Biochemist: The target is a protein of peptidase inhibitor family I36.

Target sequence: MKYRMAAAMALAAGTVLAGIASGPASASTAEDNERCQDATYPSVAFSHKVCVTFRGSGGANDVIRMNVNSFGRTGIGHWELFGPHGTISNSLDGEWKDRRHDWAGYQDSSFGDLWCAVFWRDGGGGSGYYRATPPVCVKSYYP

Starting antibody Fv: VH: QITLKESGPTLVKPTQTLTLTCTVSGFSLTEFGVHWIRQPPGKALEWLGVIFSDDIKIYNAAFMSRLTITKDNSKNQVVLTMNNMDPVDTATYYCAREDEPENALHYWGQGTLVTVSS VL: DIQMTQSPSSLSASVGDRVTITCKASQWIEKRLAWYQQKPGKAPKLLIYDASKRATGVPDRFSGSGYGTDFTFTISSLQPEDIATYFCQQYDQLPSTFGQGTKLEIK

Backbone model:
């Protein structure tokens, strides 16, 4: 049952961009042009942090890494990473507690694009997935 | 046969704490979550929260400051606790469960009307 | 949160009429939408799920359609026992949210 809804919902979920923008991205010194966004929600006991690594040129192959760190007991489900071109990566289904999901590759970016993560909570008994919280996003930026 | 039934007090005074119990039958709380929903008289349904099989809870943020959902798997019971009740909290309270293959709420309890008044 | 806007709020129609009720989501929910019937003093009854699929035992006269943000519920030939309030629910994102309801009366 781990993958029953994940792939299908992940593709659909990757197109939900309106109202998912968050505050300004934080620059990181760990990677060239890494930017991160933290999120906490009063509706849940977990939090997460989304990070995106940009080459910094914009355009072709500008996004080269993404990750989400999940803090606390997130529960049974999976993470989706997505951007303006749709779903980038899905984690495996499972129990999430203080874990991270990573992706490395290439994605084209345009000024103002949003790069996001969302947790798909397993409803139980084969019923399907809910988005546990709104997506949290990092906005494309270049000097 | 899958059933859910709400039980608890029907009259509560303002500022008091409401405790409702949803007793389930025909399925296991180790496999399915249970949702709580309320309906003020003549108004729309309001989703309050859910407790899942792994004890993870998700609450509606509008109620989270005074809402707690717990369960006892061996007793087939899910418990809603809502503090600091106010007359605007007068509503019929339901517990419900989804079914395969979708998250729509297929099974509902009969509901229990809770009146909050002095 | 995803707001569900339902219209009309009330509707009066004759037996045999075609009835149409609409629901609009404030965000994209694909087809993760249900329609319920609620009679006075009773719990809601699921009629339609996944925007268009009838729940078990629901008569053919009830149907639903839509995708994304705009959804329609139809009763093809109104019957006397269809007097009730009807409402939609999105289950794409928690908190799950409901439309305000449409009270249907027979004139």
């Amino acid at each position: 049952m781990k993958y029953r809804m994940a792939a299908a919902m992940a593709l659909a979920a990757g197109t939900v961009l309106a109202g998912i923008a968050s505050g300004p991205a934080s620059a990181s010194t760990a990677e060239d042009n890494e930017r991160c966004q933290d999120a906490t929600y009063p509706s849940v006991a977990f939090s997460h942090k989304v990070c995106v690594t940009f080459r910094g040129s914009g355009g072709a192959n500008d996004v080269i890494r993404m990750n989400v760190n999940s803090f606390g007991r997130t529960g049974i489900g999976h993470w989706e990473l997505f951007g303006p071109h749709g779903t980038i990566s899905n984690s495996l289904d499972g129990e999430w507690k203080d874990r991270r999901h990573d992706w490395a590759g290439y994605q084209d970016s345009s000024f103002g694009d949003l790069w996001c993560a969302v947790f798909w909570r397993d409803g139980g008994g084969g019923s399907g997935y809910y988005r546990a919280t709104p997506p949290v996003c990092v906005k494309s930026y270049y000097p | 046969q899958i059933t859910l039934k709400e039980s608890g007090p029907t009259l509560v005074k303002p500022t008091q704490t409401l405790t409702l119990t949803c007793t389930v039958s025909g399925f296991s709380l180790t496999e399915f979550g249970v949702h709580w929903i309320r309906q003020p008289p003549g108004k729309a349904l309001e989703w309050l929260g859910v407790i899942f099989s792994d004890d993870i809870k998700i609450y509606n943020a509008a109620f989270m400051s005074r809402l707690t959902i717990t369960k006892d798997n061996s007793k087939n019971q899910v418990v809603l606790t809502m503090n600091n009740m106010d007359p605007v909290d007068t509503a019929t309270y339901y517990c419900a469960r989804e079914d395969e293959p979708e998250n729509a709420l297929h099974y509902w309890g009969q509901g229990t009307l809770v009146t909050v008044s002095s | 949160d995803i707001q569900m806007t339902q219209s009309p709020s009330s509707l009066s129609a004759s037996v045999g009429d075609r009835v149409t009720i609409t629901c609009k989501a404030s965000q994209w929910i694909e087809k993760r939408l249900a329609w319920y019937q609620q009679k006075p003093g009773k719990a809601p009854k699921l009629l339609i799920y996944d925007a268009s699929k009838r729940a078990t035992g629901v008569p053919d006269r009830f149907s639903g359609s839509g995708y994304g943000t705009d959804f329609t519920f139809t009763i093809s030939s109104l019957q006397p026992e269809d007097i009730a309030t009807y409402f939609c629910q999105q289950y794409d994102q928690l908190p799950s949210t409901f439309g305000q309801g449409t009270k249907l009366e027979i004139k």

Structural biologist: Every structure and effect on binding described here comes from computation, not experiment.

Biochemist: With each chain numbered sequentially, the first trial is VH Asp54Phe. This CDR-H2 aspartate forms a salt bridge with target Arg121 and hydrogen bonds with Arg73 and Ile76. What happens to affinity?

Structural biologist: Predicted affinity falls sharply, and no reliable pose emerges. Phenylalanine probably fails because it cannot replace the carboxylate's bonds to target Arg121 and the Ile76 backbone.

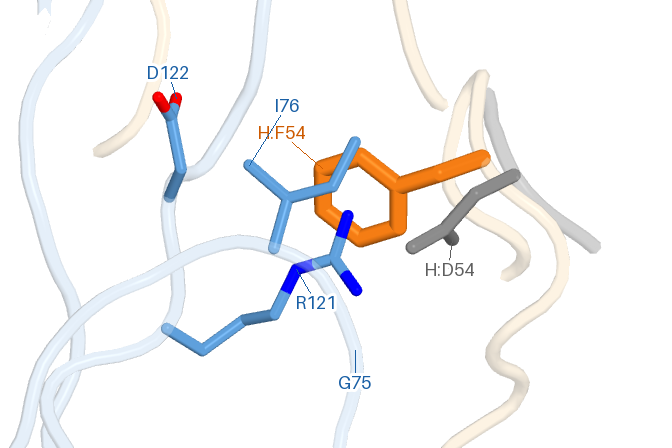
VH Asp54Phe is overlaid on the parent's pose, with the old side chain gray, the new one orange and target residues, including Ile76 and Arg121, blue. Dashes in these pictures mark polar contacts in a single prediction; a bond that most other predictions lack is treated as absent in the text.

Biochemist: Nearby, VH Phe52 rests against target Arg121, Gly123 and Tyr130. Does Phe52Asp enhance binding?

Structural biologist: No, modelled binding is far weaker, and the antibody cannot be placed confidently. A small, charged group presumably cannot cover the surface the ring does.

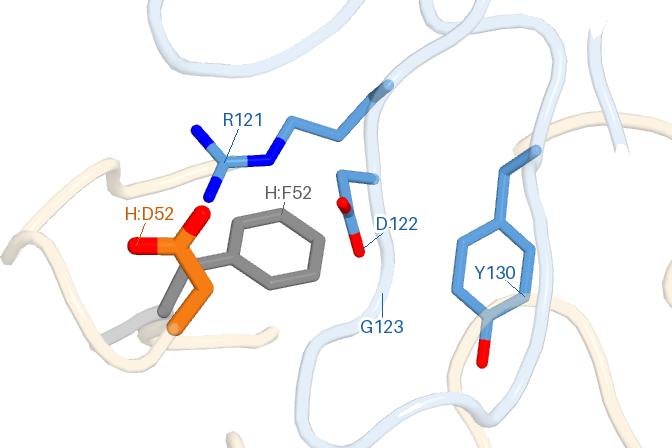
VH Phe52Asp is overlaid near target Arg121, Gly123 and Tyr130.

Biochemist: In CDR-L3, VL Asp92 holds target Arg131 by a salt bridge and a backbone hydrogen bond. Is Asp92Lys beneficial, detrimental or neutral?

Structural biologist: Strongly detrimental in the prediction, with no dependable pose. Lysine puts a positive charge beside that arginine, so repulsion is a likely cause.

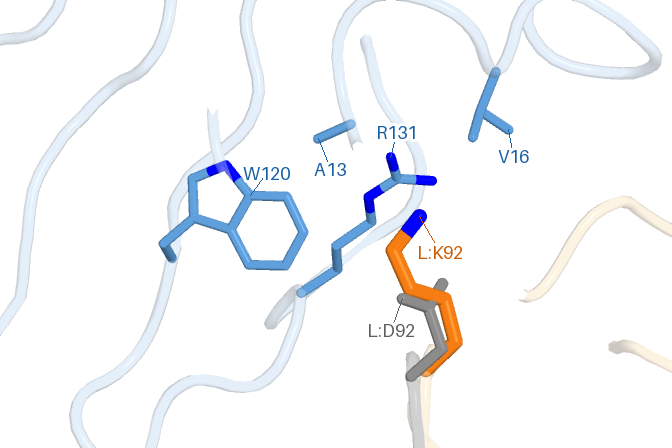
VL Asp92Lys is overlaid near target Trp120 and Arg131.

Biochemist: VH Ile56, in CDR-H2, touches target Arg73 and Gly75. Which way does Ile56Val shift affinity?

Structural biologist: Downward; computed affinity drops. The new contacts are uncertain, but valine is one carbon smaller and may reach that surface less well.

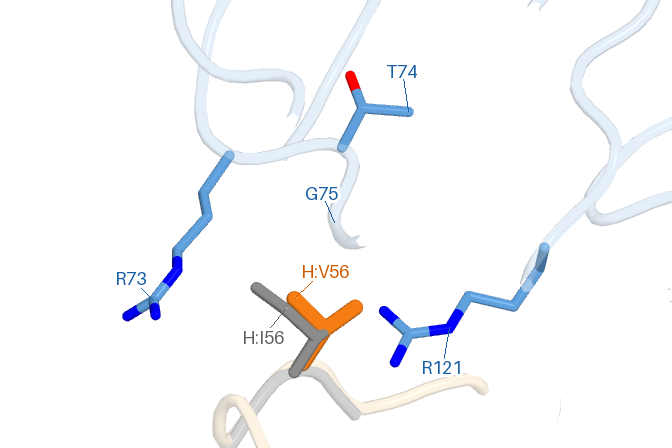
VH Ile56Val is shown with target Arg73 and Gly75.

Biochemist: In the same loop, VH Ile58 lies against target Val44 and Ala132. What is the effect of Ile58Tyr?

Structural biologist: Expected affinity decreases greatly, with no convincing pose. Tyrosine may be too bulky for this small nonpolar patch. The starting design remains the parent.

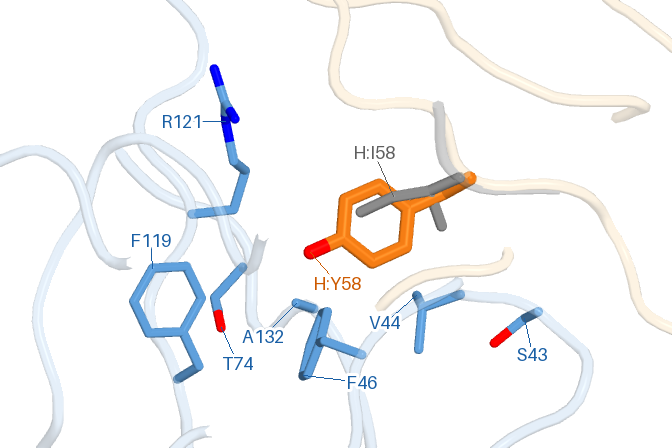
VH Ile58Tyr is overlaid near target Val44 and Ala132.

Biochemist: Next is VH Ile58Thr + Glu100Arg, changing that isoleucine and a CDR-H3 glutamate that touches target Gly126. Does the pair enhance binding?

Structural biologist: Yes, predicted binding improves, and this becomes the parent. VH Thr58 keeps target Val44 but loses Ala132, while VH Met64 loses target Ser43. VH Arg100 hydrogen bonds to the backbone of target Gly125, which may outweigh those losses, though this trial cannot separate the mutations.

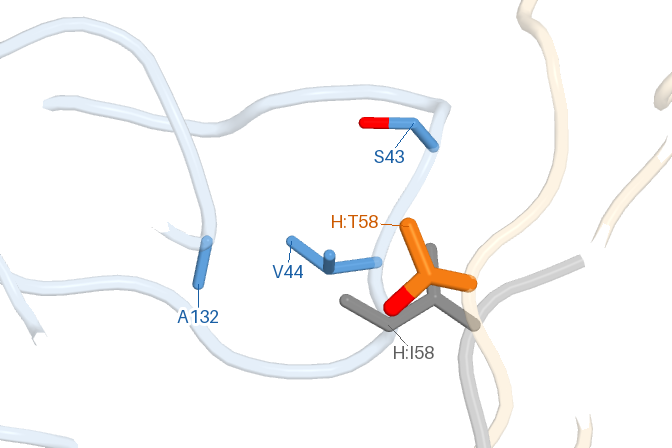
VH Ile58Thr is shown with target Ser43, Val44 and Ala132.

Biochemist: VH Phe32, in CDR-H1, sits against target Gly125. How would you label Phe32Val?

Structural biologist: Highly detrimental to modelled binding, leaving the pose unresolved. Glycine exposes backbone that a flat ring can cover, and valine probably falls short of it.

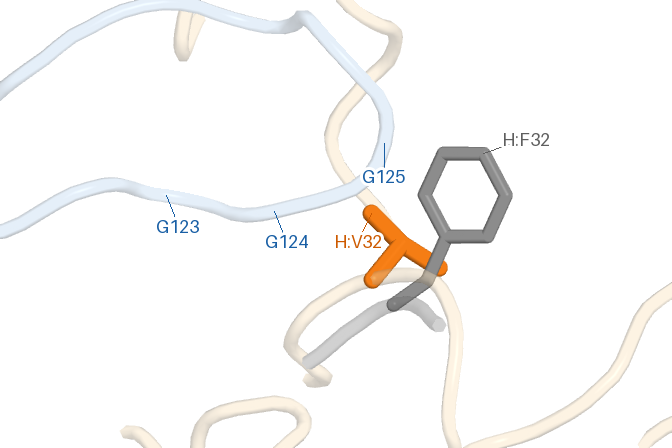
VH Phe32Val is overlaid near target Gly123, Gly124 and Gly125.

Biochemist: VH Glu102, in CDR-H3, bonds backbone to backbone with target Ser127. Where does Glu102Ser move affinity?

Structural biologist: Upward in the prediction, so the mutation is kept. That bond persists, while VH Asn103 loses one to the backbone of target Ser127. These contacts do not explain the gain.

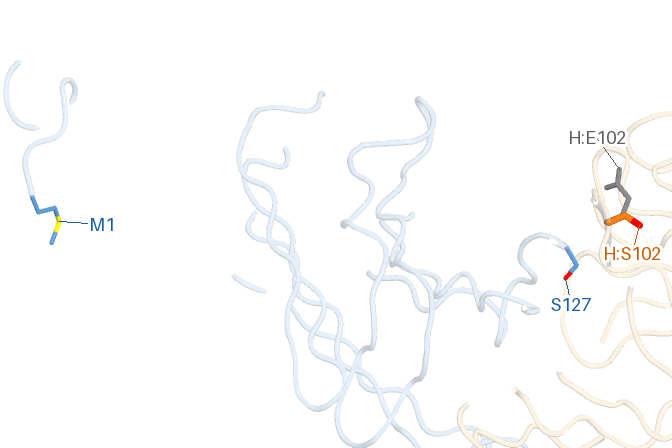
VH Glu102Ser is shown with target Met1 and Ser127.

Biochemist: VH Thr58 touches target Val44, while VL Leu94 leans on target Tyr130 and shares a backbone hydrogen bond with Arg131. How does VH Thr58Gly + VL Leu94Val affect affinity?

Structural biologist: Computed affinity decreases steeply, without a trustworthy pose. Both mutations shorten side chains and plausibly remove packing, but neither can be blamed alone.

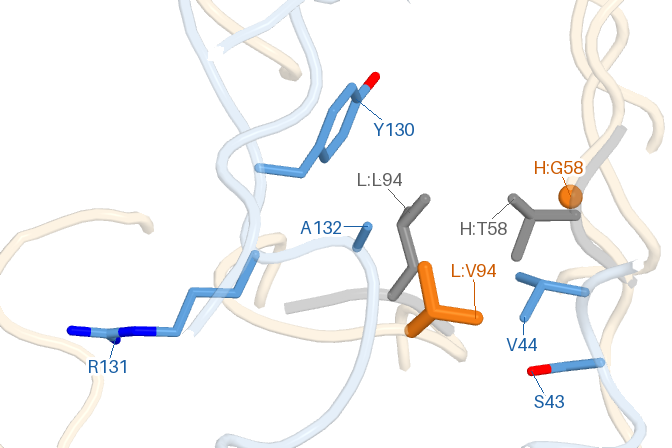
VH Thr58Gly + VL Leu94Val is overlaid near target Val44, Tyr130 and Arg131.

Biochemist: VH Glu98, in CDR-H3, nestles against target Ser127 and Tyr130 and hydrogen bonds to both. Does Glu98Tyr enhance binding?

Structural biologist: No, it greatly reduces predicted binding. The tyrosine still touches target Ser127, but bonds instead to the backbone of Gly123 and Gly124. Both it and VH His35 lose contact with target Tyr130, and VH Asn103 loses bonds to target Ser127 and Gly128. The larger ring seems to disrupt a polar network worth more than its new contacts.

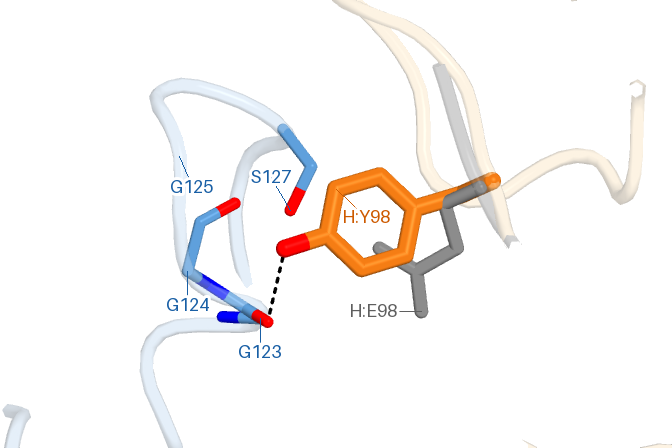
VH Glu98Tyr is shown near target Gly123, Gly124 and Ser127, with the parent laid onto the new pose.

Biochemist: VH Thr58Ile restores the starting residue where threonine touches target Val44. Beneficial, detrimental or neutral?

Structural biologist: Beneficial, as modelled, and it is carried forward. Isoleucine reaches both target Val44 and Ala132, apparently fitting this nonpolar patch better than threonine or tyrosine. That suggests VH Glu100Arg drove the earlier paired gain.

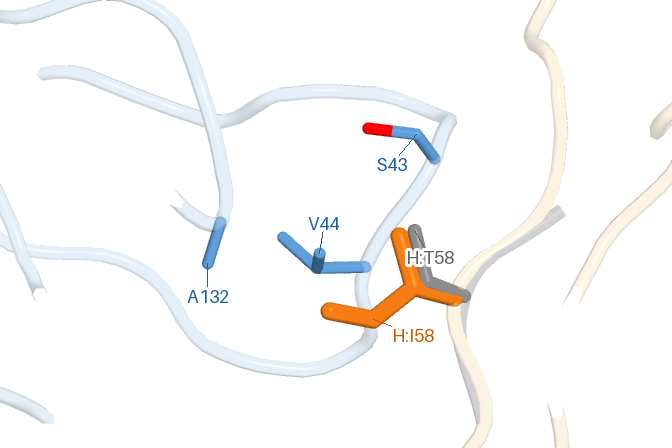
VH Thr58Ile is shown with target Val44 and Ala132.

Biochemist: VH Ser102 has its backbone bond to target Ser127. In which direction does Ser102His shift affinity?

Structural biologist: Downward; affinity is expected to drop, so serine stays. Histidine keeps the same bond, leaving no explanation in the contacts. Since serine also outranks glutamate, the loop may prefer a small residue here.

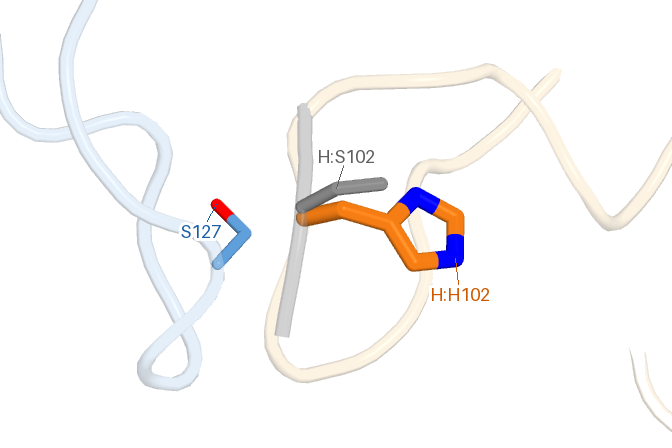
VH Ser102His is shown with target Ser127.

Biochemist: In this parent, VL Asp92 has just its backbone bond to target Arg131, without the salt bridge. What does Asp92Tyr do?

Structural biologist: Predicted affinity increases, making this the parent. Tyrosine keeps the backbone bond, adds a hydrogen bond to target Arg131, and lies against both that arginine and Trp120. VL Arg32 also gains a bond to the backbone of target Tyr129. The ring likely supplies packing without the repulsion lysine would bring.

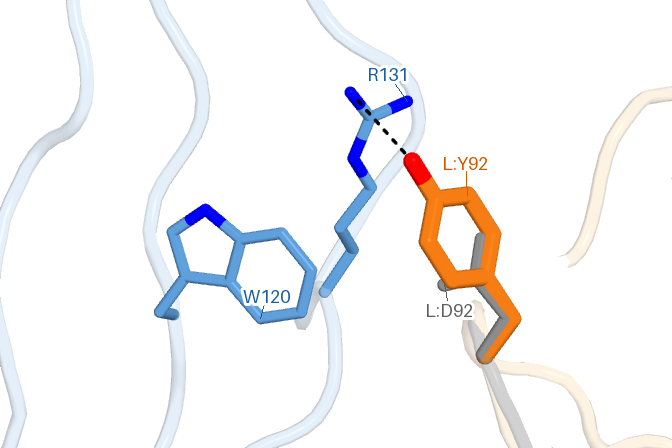
VL Asp92Tyr is shown with target Trp120 and Arg131.

Biochemist: VH Phe52 still contacts target Arg121, Gly123 and Tyr130. Does Phe52Asp enhance binding in this background?

Structural biologist: No, computed binding is again much weaker, with no settled pose. The gains elsewhere apparently cannot make up for losing the ring.

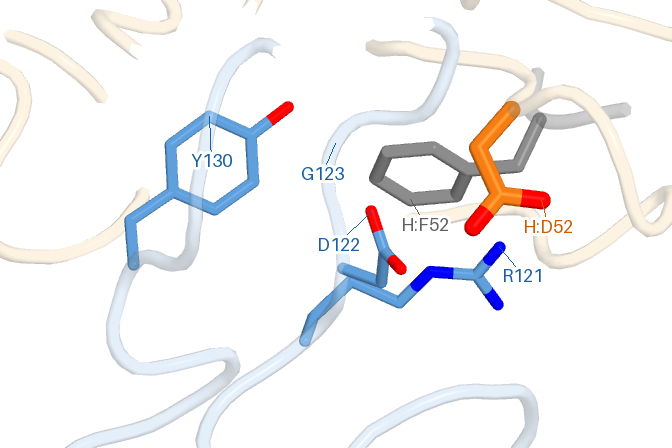
VH Phe52Asp is overlaid on this parent's pose near target Arg121, Gly123 and Tyr130.

Biochemist: Which design ranks highest overall?

Structural biologist: The one carrying VH Glu100Arg + VH Glu102Ser + VL Asp92Tyr. It is predicted to bind far better than the start, with a confidently modelled interface.

Its sequence: VH: QITLKESGPTLVKPTQTLTLTCTVSGFSLTEFGVHWIRQPPGKALEWLGVIFSDDIKIYNAAFMSRLTITKDNSKNQVVLTMNNMDPVDTATYYCAREDRPSNALHYWGQGTLVTVSS VL: DIQMTQSPSSLSASVGDRVTITCKASQWIEKRLAWYQQKPGKAPKLLIYDASKRATGVPDRFSGSGYGTDFTFTISSLQPEDIATYFCQQYYQLPSTFGQGTKLEIK

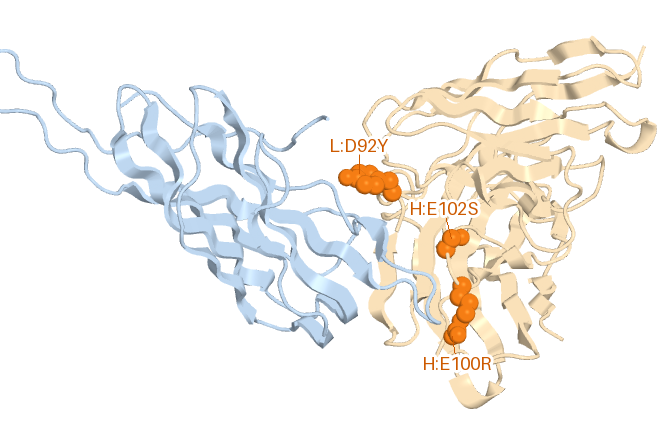
The whole final complex is shown with the target pale blue, the binder pale orange and side chains that differ from the start as orange spheres.

Biochemist: What does this target want from a binder?

Structural biologist: The predictions favor aromatic rings at three places: VH Phe32 on target Gly125, VH Phe52 on target Arg121 and Tyr130, and VL Tyr92 on target Trp120 and Arg131. They favor carboxylates with defined partners: VH Asp54 with target Arg121, and VH Glu98 with target Ser127 and Tyr130. Isoleucine suits VH positions 56 and 58, and serine suits VH 102. Arginine appears preferable at VH 100, although in the final model it simply touches target Gly126, without the Gly125 bond.

They disfavor replacing either phenylalanine with a small residue, trimming the isoleucines, putting rings at VH 54, 58 or 98, and placing a positive charge at VL 92, beside target Arg131.